# Mutations in a minibinder against an olive disease resistance protein

The target was the disease resistance N-terminal domain-containing protein from Olea europaea subsp. europaea.

Target sequence (possibly one domain of the protein): MGIENIYLGHFFTILLEKLSSSELLEFLRRLGIEALQEELRTTMLMIKAVLTDVENKQRGKLVSKWLRDLQSSAYKLDELVDRVIKNPSPKKNEAAPTASKLRNISSRLEVLSKEISKLDLVENVTMAPYRTGEMFQMASFME

Starting binder: MSRRRELFEFKEAIEQAVALAILRAIKKGKDFDEDDFYKKAEEVVEKIVKDNPDIDSEIKKEAREAHIDVSKMLIKKYERELKEEKEQ

All structures and outcomes here came from computational prediction, and none was measured in a laboratory.

## F8L+R24Q+K40Q

Predicted affinity for F8L+R24Q+K40Q was lower than for the starting binder, which remained the template (the best design so far). In the template, Phe8 of the binder's first helix lay against target Leu16 and Glu17, Arg24 hydrogen-bonded to the backbone of target Val122, and Lys40 of the second helix rested on target Phe141. The variant could not be placed reliably on the target, and no single mutation could be blamed.

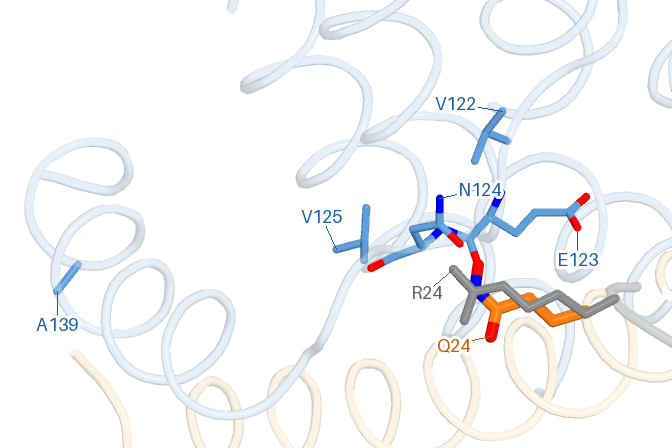
R24Q near target Val122, Val125 and Ala139, with the old side chain gray, the new one orange and target residues blue. Here and below, any dashes link polar atoms that lie close in one sampled model; some don't hold up in repeat predictions, and the text doesn't count them.

## E12K+A19S+L23V

Modeling suggested that, upon E12K+A19S+L23V, the binder lost affinity for the target. Binder Glu12 had formed a salt bridge with target Lys48, while Ala19 and Leu23 had packed against target Met46, with Leu23 also reaching target Ile116. No dependable binding mode emerged. Placing a positive charge beside a lysine and thinning the hydrophobic cover over Met46 were both plausible causes.

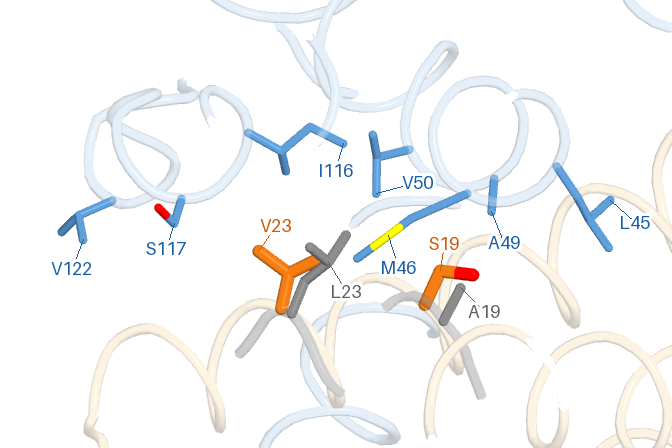
L23V and A19S near target Leu45, Met46 and Ile116.

## E81I

In the E81I variant, predicted recognition of the target was improved over the template. Glu81, in the binder's third helix, had sat close to target Glu110, whereas Ile81 made no persistent contact. The benefit therefore probably came from removing repulsion between negative charges. Elsewhere, binder Phe8 gained contact with target Thr13, while binder Glu15 and Ala19 lost some packing. This variant became the template.

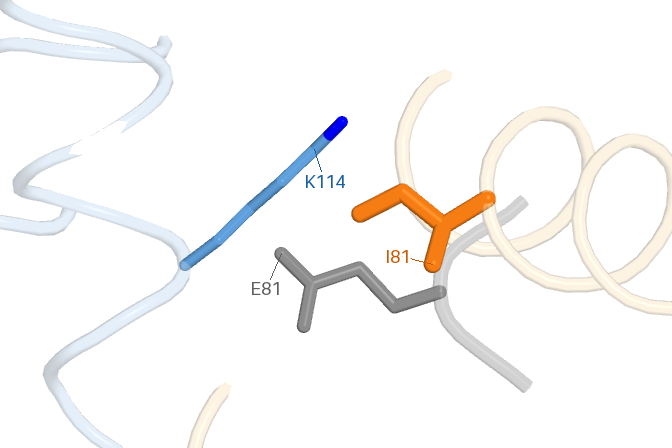
E81I beside target Lys114.

## D51Y

Predicted affinity for D51Y was essentially unaltered, and the template was kept. Asp51, in the binder's second helix, had been near the like charge of target Glu134, and Tyr51 instead packed against target Pro129. However, binder Arg5 lost its salt bridge to target Glu17, and binder Glu12 its hydrogen bond to target Thr13. The local gain and the distant losses may have canceled.

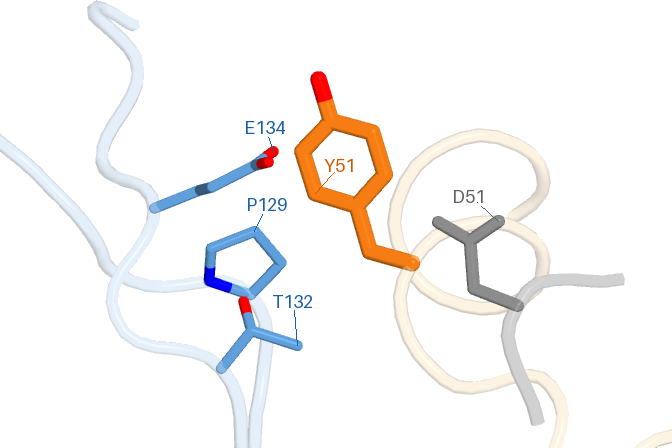
D51Y near target Pro129, Thr132 and Glu134, with the old binder laid onto the new pose.

## F8Y+Q16Y

Modeling suggested that, upon F8Y+Q16Y, the binder lost much of its affinity. Binder Phe8 had contacted target Thr13 and Glu17, and binder Gln16 had lain against target Lys48. The variant's position on the target was uncertain. A rigid ring might not have fitted where the flexible glutamine did, although the added hydroxyl at position 8 could also have contributed.

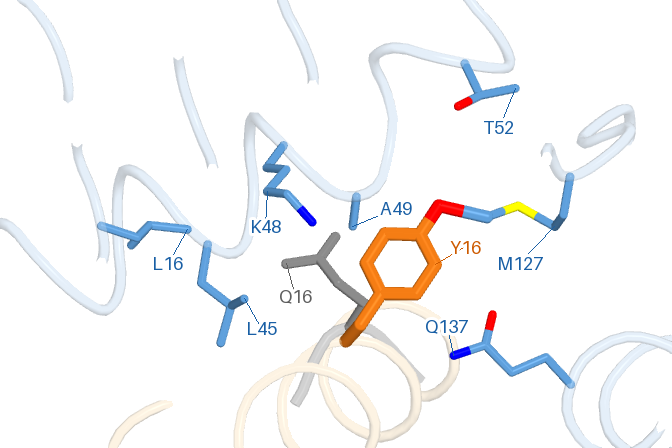
Q16Y among target Leu45, Lys48, Ala49 and Met127.

## R5L+F37H

In the R5L+F37H variant, predicted recognition was far poorer than in the template, and no convincing complex was obtained. Leucine could not reproduce the salt bridge from binder Arg5 to target Glu17. Histidine offered a smaller, more polar ring where Phe37, in the binder's second helix, had met target Met142. The two effects were not separated.

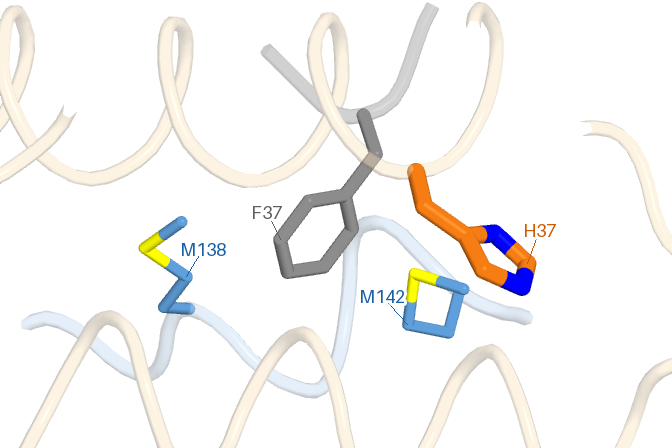
F37H near target Met138 and Met142, with the variant laid onto the earlier design's pose.

## K40F

Predicted affinity for K40F was compromised. Binder Lys40 had packed on target Phe141, and Phe40 extended this contact to target Phe136 and Met138. Binder Glu15 also regained its packing against target Leu45. The contacts did not explain the decline: more hydrophobic contact was not enough to make a better design.

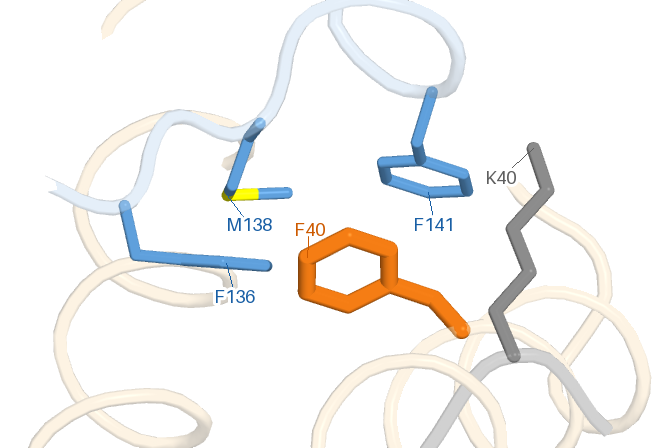
K40F beside target Phe136, Met138 and Phe141.

## F8R+A17I+K27I

Modeling suggested that, upon F8R+A17I+K27I, the binder suffered a large loss of affinity. Along its first helix, Phe8 had lain on target Thr13 and Glu17, Ala17 had touched target Met138, and Lys27 had paired with target Asp120. The variant had no well-defined placement. Loss of the aromatic ring, crowding at the alanine site or removal of the salt bridge could each have mattered.

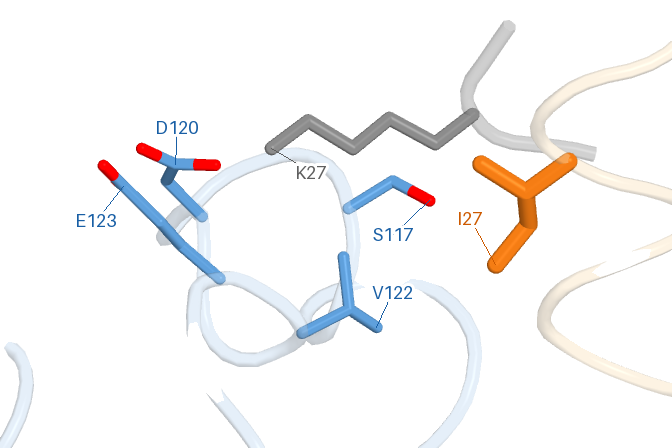
K27I near target Asp120, Val122 and Glu123, with the variant laid onto the earlier design's pose.

## R24L

In the R24L variant, predicted recognition surpassed that of the template. Arg24, in the binder's first helix, had hydrogen-bonded to the backbone of target Val125. Leu24 instead packed against target Val122, Met138 and Met142, a nonpolar patch that probably suited leucine better than a charged or polar side chain. Binder Lys40 also gained hydrogen bonds to the backbone of target Met142 and Glu143, although binder Phe8 and Glu12 lost contact with target Thr13. R24L joined E81I in the template.

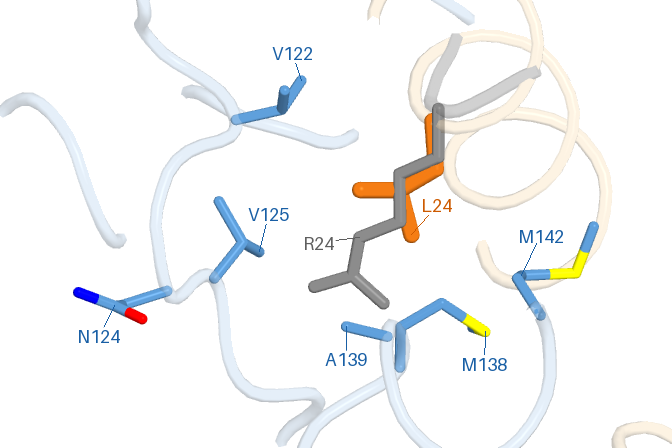
R24L among target Val122, Val125, Met138 and Met142.

## I59M

Predicted affinity for I59M was reduced. Ile59, in the binder's third helix, had no lasting target contact, and Met59 only grazed target Tyr130. Meanwhile, binder Glu9 lost its packing on that tyrosine, and binder Leu20 drew away from target Met127 and Met138. The longer side chain may have disturbed how the first helix sat on the target.

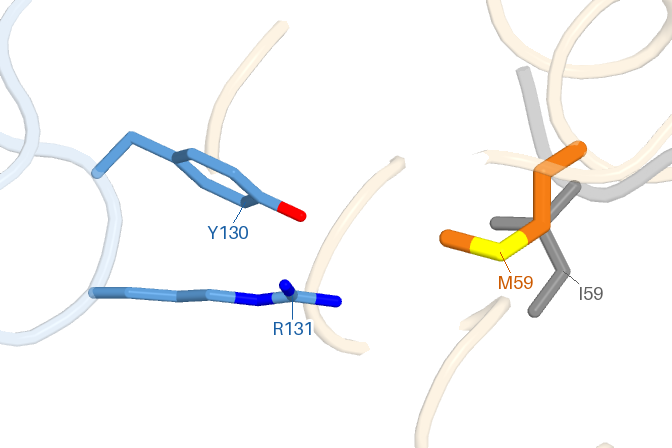
I59M near target Tyr130 and Arg131.

## E12Q+I14V+D69K

Modeling suggested that, upon E12Q+I14V+D69K, the binder gained affinity. Binder Glu12 had formed a salt bridge with target Lys48. Gln12 hydrogen-bonded to that lysine and to the backbone of target Thr13, and packed against target Thr13 and Leu16. Nearby, binder Gln16 gained a hydrogen bond to target Lys48 and traded one to the backbone of target Ala49 for packing on that residue.

Binder positions 14 and 69 made no steady target contact before or after. E12Q was thus the most visible change, but indirect effects of the others could not be excluded. All three were carried into the template.

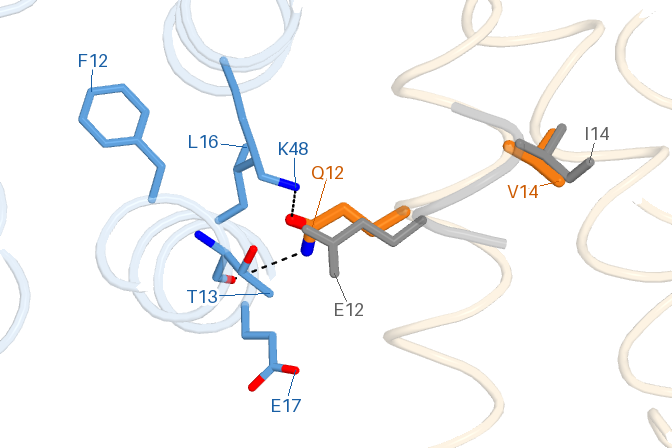
E12Q and I14V, shown with target Thr13, Leu16 and Lys48.

## Q16V

In the Q16V variant, predicted recognition was far weaker than in the template, with no reliable binding mode. Binder Gln16 had hydrogen-bonded to target Lys48 and the backbone of target Leu45 while packing against target Lys48 and Ala49. Valine is shorter, has no side-chain hydrogen-bonding group and is less suited to helices. Together with the earlier tyrosine variant, this pointed to a need for a slender polar side chain.

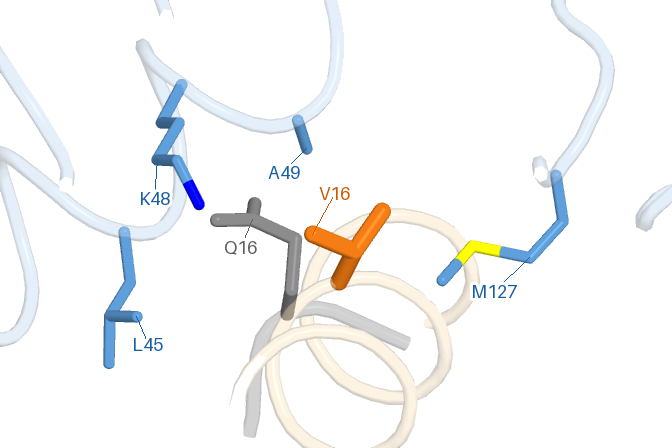
Q16V near target Leu45, Lys48 and Ala49, with the variant laid onto the earlier design's pose.

## E6Q

Predicted affinity for E6Q was severely compromised. Glu6, near the start of the binder's first helix, had packed against target Arg131 and formed a salt bridge with it. Gln6, similar in shape but neutral, held no steady contact, which suggested that the charge was important. At the other end of the helix, binder Lys28 also lost its hydrogen bond to the backbone of target Met142.

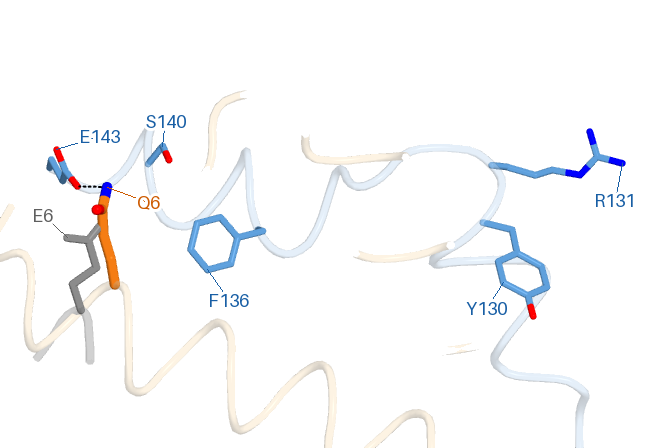
E6Q near target Tyr130 and Arg131.

## M1L+K28M+N52L

Modeling suggested that, upon M1L+K28M+N52L, the binder's affinity fell sharply. Binder Met1 had touched target Arg131, and binder Lys28 had hydrogen-bonded to the backbone of target Met142. Asn52, in the loop after the binder's second helix, had packed on target Tyr130 and hydrogen-bonded to both the backbone and side chain of target Thr132. The variant could not be positioned with confidence. Nonpolar replacements could not supply those hydrogen bonds, but the individual costs remained unknown.

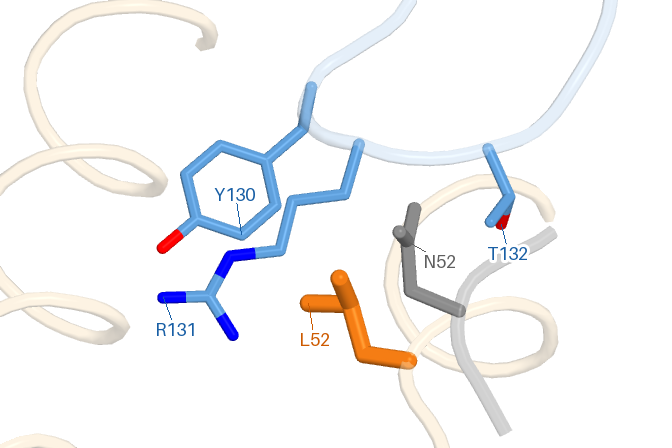
N52L near target Tyr130, Arg131 and Thr132, with the variant laid onto the earlier design's pose.

## Q12T+E15W

In the Q12T+E15W variant, predicted recognition was much poorer than in the template, and the complex was ill-defined. Binder Gln12 had linked target Thr13 and Lys48, a span that threonine was probably too short to cover. Binder Glu15 had paired with target Arg41 and packed on target Leu45, and tryptophan replaced its charge with bulk. Either mutation could have been responsible.

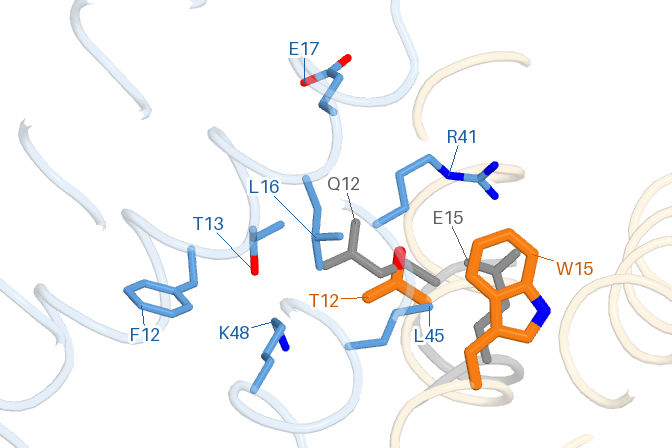
Q12T and E15W near target Thr13, Arg41, Leu45 and Lys48.

## R5K

Predicted affinity for R5K was about the same, and the template was retained. Binder Arg5 had formed a salt bridge with target Glu17, which the shorter Lys5 did not maintain. Binder Leu24 also lost contact with target Met142. As with D51Y, the salt bridge appeared dispensable, so its loss alone was unlikely to explain the R5L+F37H result.

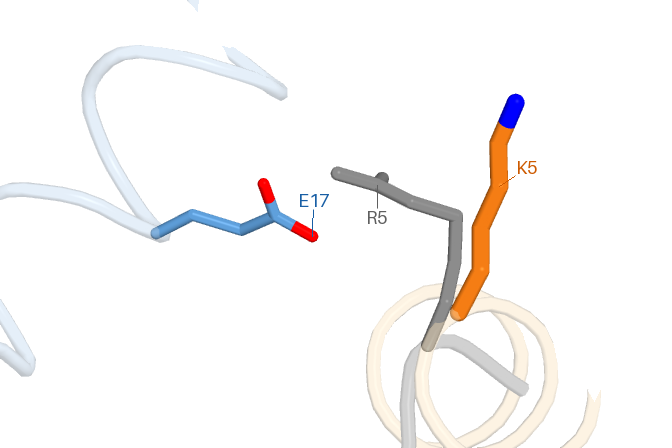
R5K beside target Glu17.

## E6M

Modeling suggested that, upon E6M, the binder lost a great deal of affinity. Met6 kept neither the salt bridge nor the packing that binder Glu6 had made with target Arg131. The binder shifted on the target, with its Glu9 leaving target Tyr130 and its Gln16 leaving target Ala49. Since polar and nonpolar neutral replacements both fared badly, the negative charge probably anchored this end of the helix.

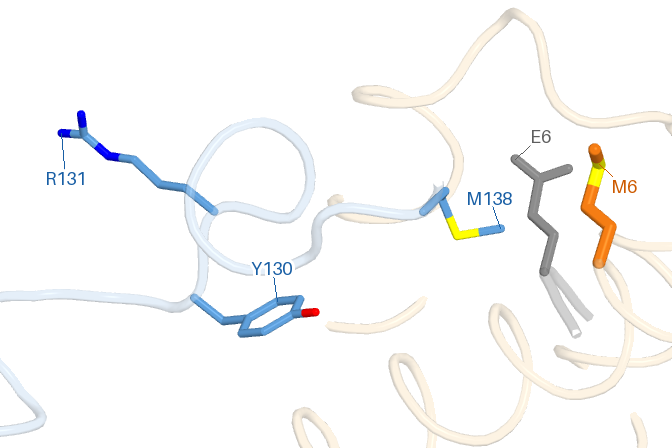
E6M near target Tyr130, Arg131 and Met138.

## A21T+I55V

In the A21T+I55V variant, predicted recognition was improved over the template. Thr21, in the binder's first helix, packed against target Met142 as Ala21 had. In a binder loop, Ile55 had brushed target Tyr130 and Arg131, and Val55 brushed only the tyrosine. Binder Leu20 regained contact with target Met127, and binder Leu24 reached target Val125. Binder Glu6 lost its packing on target Arg131 but kept the salt bridge, while binder Lys28 lost its hydrogen bond to target Met142. The pair may have seated the helix more snugly, though neither mutation was tested alone. Both were kept.

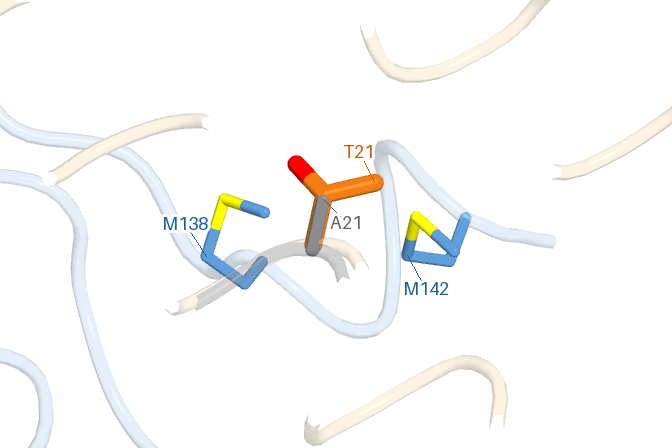
A21T beside target Met138 and Met142.

## E12Q+I14V+A21T+R24L+I55V+D69K+E81I

The best design overall carried these seven mutations. It was predicted to bind far better than the starting binder, and its interface was modeled with confidence.

Final binder: MSRRRELFEFKQAVEQAVALTILLAIKKGKDFDEDDFYKKAEEVVEKIVKDNPDVDSEIKKEAREAHIKVSKMLIKKYERILKEEKEQ

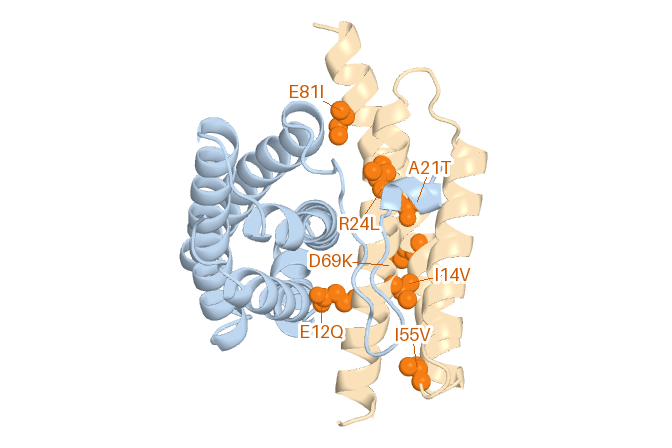
The whole final complex, with the target pale blue, the binder pale orange and side chains that differ from the start as orange spheres.

## What the target wanted from a binder

The predictions favored a first helix with a hydrophobic face. Binder Leu20, Leu23 and Leu24 covered target Met46, Ile116, Val122, Val125, Met127, Met138 and Met142, flanked by small side chains at binder positions 17, 19 and 21. Leucine at position 24 had the most direct support.

Polar contacts lay around this patch. The clearest preferences were for a negative charge at binder position 6, facing target Arg131, and glutamine at position 16, bonding to target Leu45 and Lys48. Binder Phe8 on target Glu17, Gln12 on target Thr13 and Leu16, Asn52 at target Thr132, and the salt bridges from binder Glu15 and Lys27 to target Arg41 and Asp120 also looked worth keeping, though they were changed only in combinations. Along the binder's third helix, Met73, Leu74 and Lys77 lay against the target helix bearing Thr42 and Met46. Position 81 did better as isoleucine, which finally rested on target Lys114.

The predictions argued against an acidic side chain near target Glu110, neutralizing binder Glu6, or replacing binder Gln16 with a short nonpolar residue. They also disfavored phenylalanine at binder position 40 and methionine at position 59, even though each made new contact with the target.